# Shaping a minibinder for bacterial ferredoxin

The target is a bacterial ferredoxin: MAYVINERCIGELDGSCVDVCPVDCIYEGLTKRYINPGECIDCGACLPECPVDAIVAPTEGPDPIWIDDNAAFFAVPLPGRDAPLGSPGGAYGTGGIGVDTPLVTSRTKE

The starting minibinder is: QHLSFKEMTKENILKFLLEKAKNGKSIQEIHADHAELVMNAMEEETSASPKEMLAKLRIASKVWKEFWKEINQ

A model of the two together, with the target as the first chain:
């Protein structure tokens, strides 16, 4: 099971969690970062690095909405795209995805 | 091939990744192999302090970025 980034990350985009991820599985959307559950190795290094405590360990009972949102970022085509991202092989080469999931977009309008 | 926790150095991890690329593996396959290497080394290590563990994880992070730069030249 993977670590999950919740709504506290929206609008923050701090990069401290990215720098410690040994498998580079933390991707940048538009207003929020997303952990790829297919790439995460559950090392926990990212959790204490987040200044707004947006990262939840799987053993801490993350909200299913955010479990699903983090997974959907990779499994479902994002707005403006024809195919899901899948597992691109790490975030570094993507340069930032530049779009959010529909859920996150709806939350920035609230 | 695998590396123990102590063998997780910049040189050894980079050599591991470059050999996979030389053998024609895709970036996604090499990334999966990288993740498995790190996970296995962490699981085998029982005596590292949290500071020592984090230092190795940061090495793995930096080496992945160096590998990406190397293959995209």
């Amino acid at each position: 099971m993977a670590y999950v980034i919740n709504e506290r990350c929206i609008g923050e985009l701090d990069g401290s969690c990215v720098d410690v991820c040994p498998v580079d599985c933390i991707y940048e959307g538009l207003t929020k970062r997303y952990i790829n559950p297919g790439e995460c190795i559950d090392c926990g290094a990212c959790l204490p690095e987040c200044p707004v405590d947006a990262i939840v360990a799987p053993t801490e009972g993350p909200d299913p909405i955010w479990i699903d949102d983090n997974a959907a970022f990779f499994a479902v085509p994002l707005p403006g795209r024809d195919a899901p991202l899948g597992s691109p092989g790490g975030a570094y080469g993507t340069g930032g995805i530049g779009v959010d999931t529909p859920l996150v977009t709806s939350r920035t309008k609230e | 091939q695998h590396l123990s926790f102590k063998e997780m150095t910049k040189e050894n991890i980079l050599k591991f990744l470059l050999e996979k690329a030389k053998n024609g593996k895709s970036i996604q396959e090499i990334h999966a192999d990288h993740a498995e290497l790190v996970m296995n080394a962490m699981e085998e290590e029982t005596s590292a302090s949290p500071k020592e563990m984090l230092a190795k994880l940061r090495i793995a992070s930096k080496v992945w970025k160096e590998f990406w730069k190397e293959i995209n030249q």

All structures and outcomes here are computed predictions, and none has been checked by experiment.

## Helix 2 and the surface around target P22 and V23

The first step combines A35->I in the binder's helix 2 with L57->I and A60->K in helix 3. The predicted effect is strongly negative. Originally, A35 rests on target V23, L57 on P22 and C43, and A60 on P22; afterwards, the binder cannot be placed reliably. Larger side chains may not fit where the alanines sit, but no single mutation can be blamed.

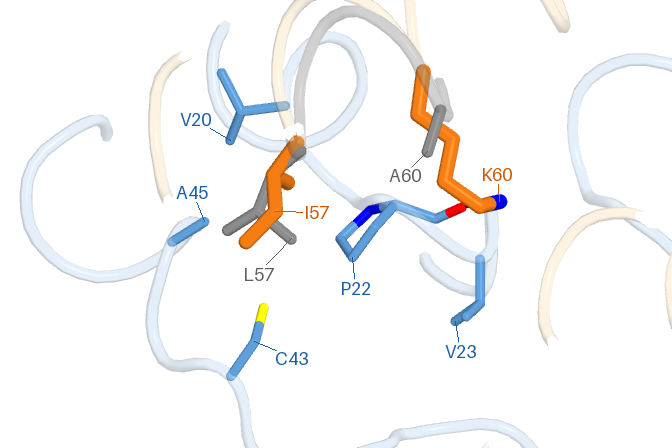
L57->I and A60->K near target P22 and C43, with old side chains in gray, new ones in orange and target residues in blue. Dashes in these pictures mark polar contacts in a single prediction; the text follows the consensus of the predictions, so the two can differ.

H31->G, in helix 2, is expected to reduce affinity sharply. The histidine hydrogen-bonds to the backbone of target V23 and lies against E39, G89 and G90. Glycine only grazes G89, and binder Q28 also loses its hydrogen bond to the backbone of target P88. The histidine ring appears to be an anchor spanning several target loops.

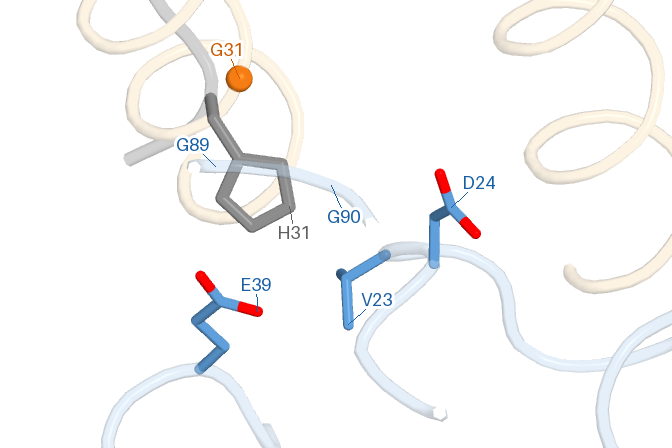
H31->G beside target V23, E39, G89 and G90.

Changing Q28->D, H34->Y and A35->E along the same helix scores far below the starting design. D28 gives up the hydrogen bond to target P88, while Y34 keeps the one to the P22 backbone. E35 still touches target V23 but brings its negative charge close to target E39, and binder A60 comes away from P22. Repulsion and lost contacts could both contribute.

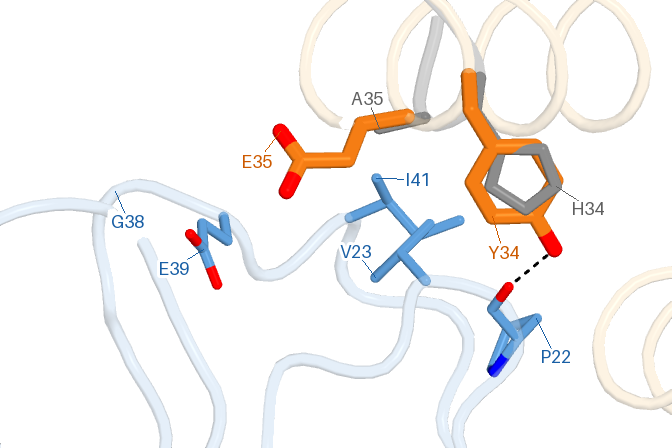
A35->E and H34->Y with target P22, V23 and E39.

M39->K, further along helix 2, is expected to enhance affinity and is carried forward. Lysine leans on target I41 as methionine did, and binder M42 now reaches I41 too. Its hydrocarbon stem can stand in for methionine, and its positive tip may suit this acidic target, although no new salt bridge appears.

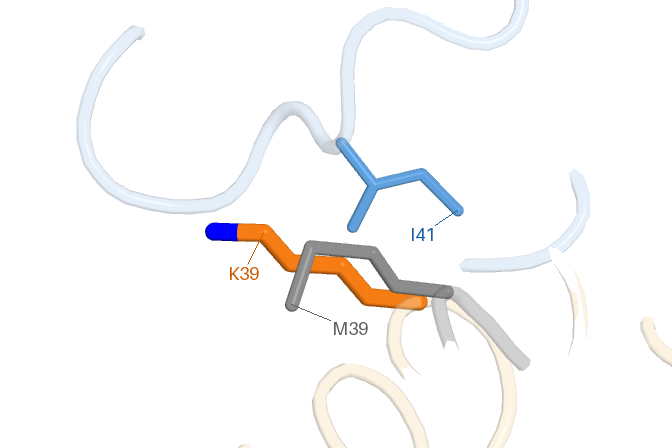
M39->K next to target I41.

On its own, H34->Y scores below the best design so far. Tyrosine preserves the hydrogen bond to the backbone of target P22 and adds packing against P22 and V23, but binder A60 again loses touch with P22. The larger ring may gain its contacts at the expense of helix 3.

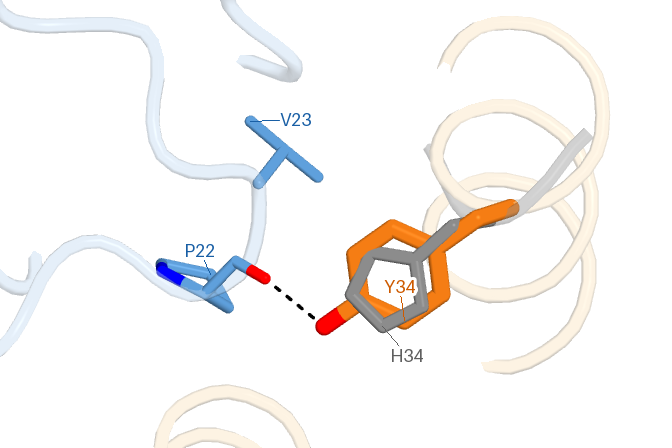
H34->Y beside target P22 and V23.

## Where helices 2 and 3 share the target's loops

The next step joins Q28->Y and H31->L in helix 2 with K65->V in helix 3, and is predicted to be very harmful. Before the change, Q28 and H31 hydrogen-bond to the target backbone, while K65 forms a salt bridge with target D19 and rests on Y92. The variant has no trustworthy bound arrangement. Leucine and valine cannot supply those polar interactions, which plausibly contributes.

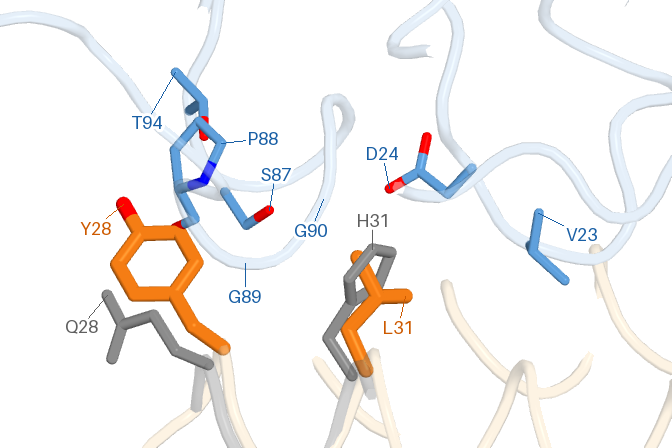
H31->L and Q28->Y near target V23, P88 and G89, with the variant laid onto the earlier design's pose.

For L57->S, in helix 3, the predicted effect is positive, and the mutation is kept. Leucine touches target P22 and C43, whereas serine touches only P22. Nearby, binder V38 gains target V23, binder L54 gains target V20, and binder M42 shifts from target I41 and C43 to P22. A smaller side chain may let both helices settle around this loop.

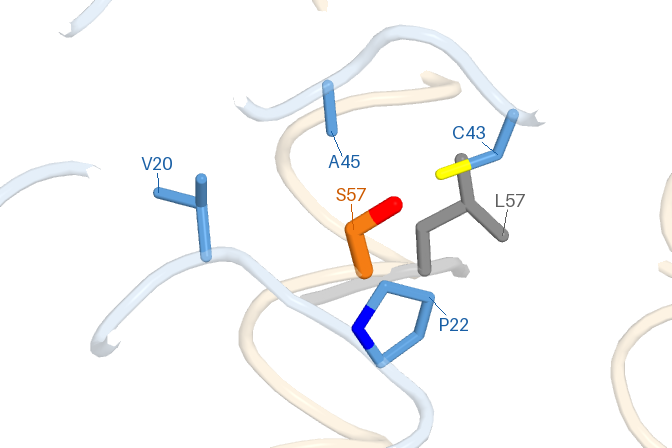
L57->S among target V20, P22, C43 and A45.

Together, I27->S and H31->L in helix 2 and W64->F in helix 3 score far below the best design so far. Position 27 loses its faint contact with target G89. L31 lacks histidine's hydrogen bond to target V23, and F64 lies against target D24 and Y92 without tryptophan's bond to D24. Binder Q28 also stops packing against target P88. Given the glycine result, losing H31 is a likely cause, though it is not isolated here.

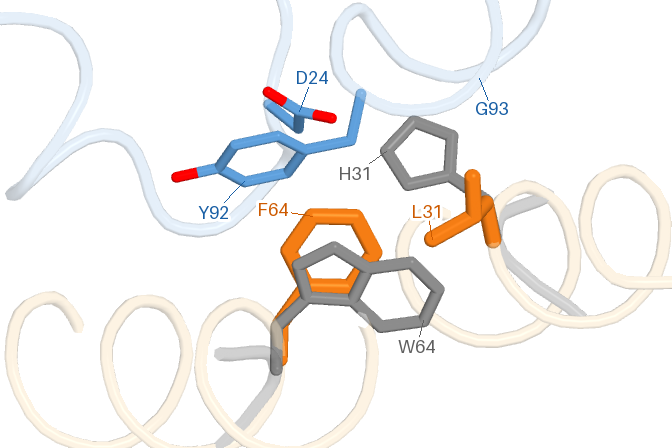
H31->L and W64->F near target D24, Y92 and G93, with the old binder laid onto the new pose.

## Target D24 and the loops near Y92

S61->K, in helix 3, is predicted to be harmless but brings no gain, so serine stays. Its hydrogen bonds to the backbone of target D19 and C21 give way to one with the V18 backbone and a salt bridge with D24. Meanwhile, binder K65 loses its salt bridge to target D19, so the gains and losses may cancel.

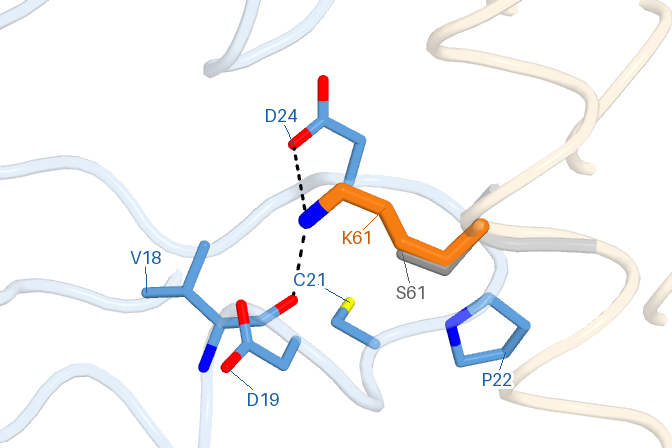
S61->K with target V18, D19, C21 and D24.

Near the end of helix 3, K69->R has an essentially neutral predicted effect and is not adopted. Both side chains lie against target Y92, and arginine adds a hydrogen bond to it. Competition from water may leave that bond with little net value.

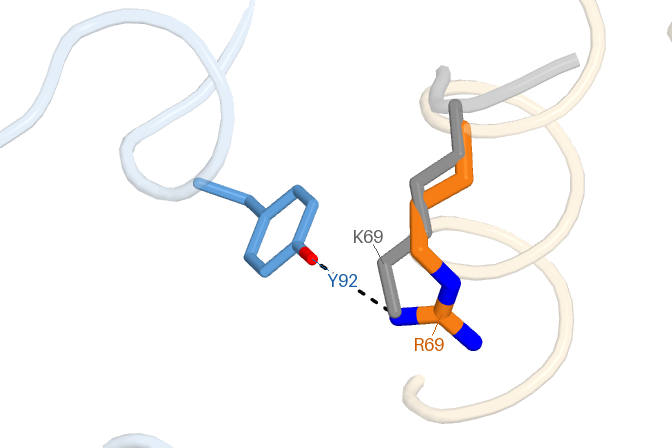
K69->R beside target Y92.

Combining I27->R and H31->Y in helix 2 with L54->D in helix 3 is expected to reduce affinity. R27 gains hydrogen bonds to the backbone of target G89, G90 and Y92, and Y31 retains histidine's contacts. However, D54 trades hydrophobic contact with target V20 for a position near the like-charged E49, and binder Q28, V38 and M42 each lose packing. These costs seem to outweigh the new bonds.

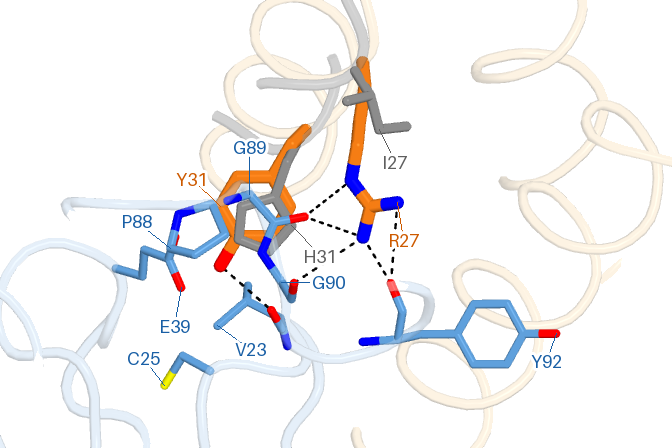
H31->Y and I27->R near target V23, E39, G89, G90 and Y92.

W68->I, in helix 3, scores level with the best design so far, which stays unchanged. Tryptophan covers target Y92 and G93, while isoleucine meets only Y92. A smaller hydrophobic side chain seems sufficient here.

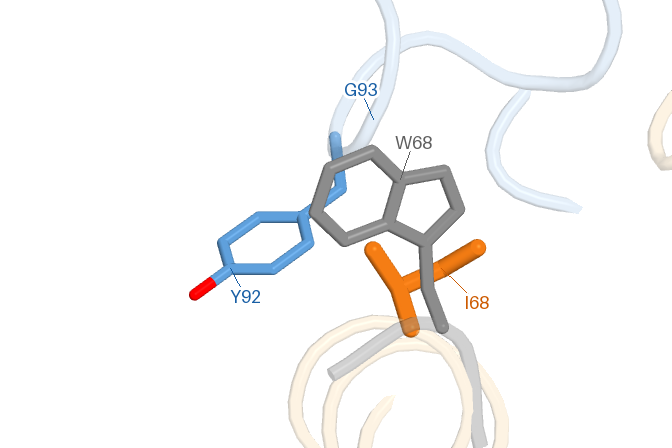
W68->I next to target Y92 and G93.

## The patch at target I41

K39->R is expected to leave affinity about the same, and lysine remains. Arginine rests on target I41 just as lysine does, consistent with this helix 2 position suiting either long, positively charged side chain.

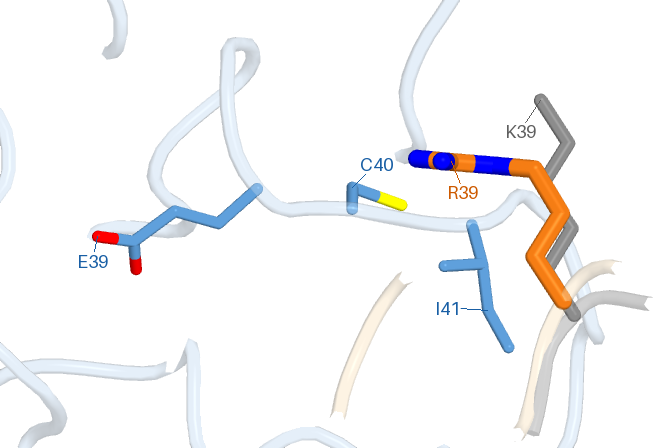
K39->R near target E39, C40 and I41.

One helical turn away, M42->W is predicted to be neutral and is not carried forward. Methionine touches target P22, while tryptophan touches I41 instead, apparently an even exchange of hydrophobic contacts.

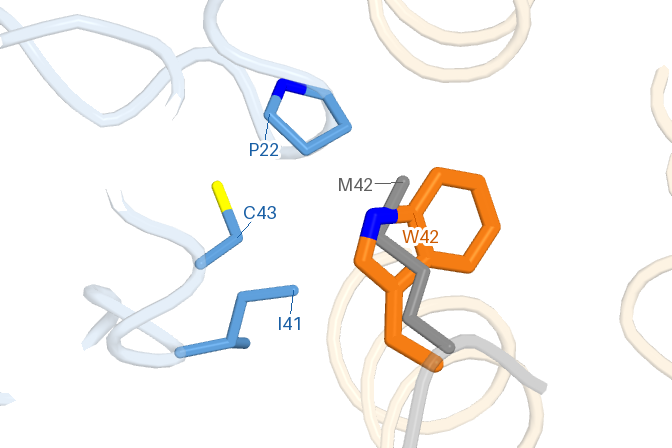
M42->W with target P22, I41 and C43.

## An outlying binder loop and the face of helix 3

The predicted effect of F5->W, in a loop near the binder's N-terminus, is negative. Neither ring makes lasting contact with the target. Elsewhere, binder L54 picks up target E49 and binder V38 loses target V23, but these shifts do not clearly explain the result.

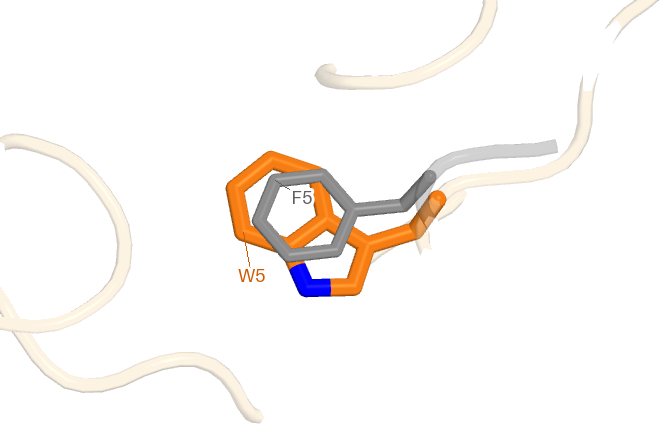
F5->W, with no target residue close enough to be drawn.

Making S61->I, W64->Y and W68->I together in helix 3 is predicted to be helpful, and all three are kept. I61 exchanges serine's hydrogen bonds to the target backbone for packing against D24. Y64 stays against target D24 but hydrogen-bonds to the G89 backbone instead, and I68 holds on to target Y92 while releasing G93. Since W68->I alone is neutral, the gain probably involves the other mutations or the way all three fit together.

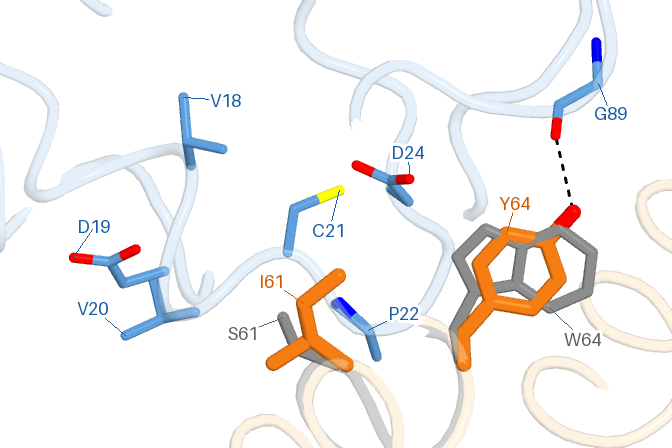
S61->I and W64->Y near target D19, C21, D24 and G89.

## The whole interface

The best design overall carries M39->K, L57->S, S61->I, W64->Y and W68->I. It scores far above the start, and its interface is predicted with confidence.

Its sequence is: QHLSFKEMTKENILKFLLEKAKNGKSIQEIHADHAELVKNAMEEETSASPKEMLAKSRIAIKVYKEFIKEINQ

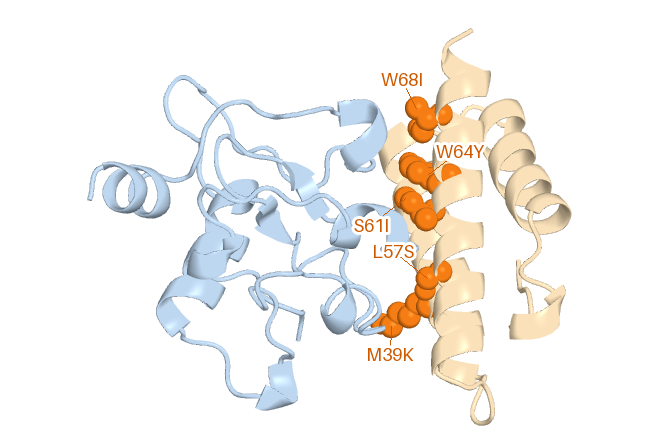
The final complex, with the target in pale blue, the binder in pale orange and side chains that differ from the start as orange spheres.

On helix 2, the predictions favor histidines at binder positions 31 and 34, hydrogen-bonded to the backbone of target V23 and P22. Around them, binder Q28 meets target P88, while binder A35, V38 and M42 cover the hydrophobic patch of target P22, V23 and I41. Position 39 does well with lysine or arginine.

On helix 3, they favor small side chains at 57 and 60 against target P22, with binder L54 and R58 on target V20. Isoleucine at 61 and tyrosine at 64 suit the surface at target D24, at least in combination with isoleucine at 68. Binder K65 pairs with target D19, and target Y92 accepts either isoleucine or tryptophan at 68 and either lysine or arginine at 69.

The clearest thing to avoid is stripping away the H31 side chain; tyrosine at 34 and tryptophan at 5 are also disfavored. On the weaker evidence of combined mutations, the predictions discourage bulk at 35 and 60, and acidic side chains facing target E39 or E49.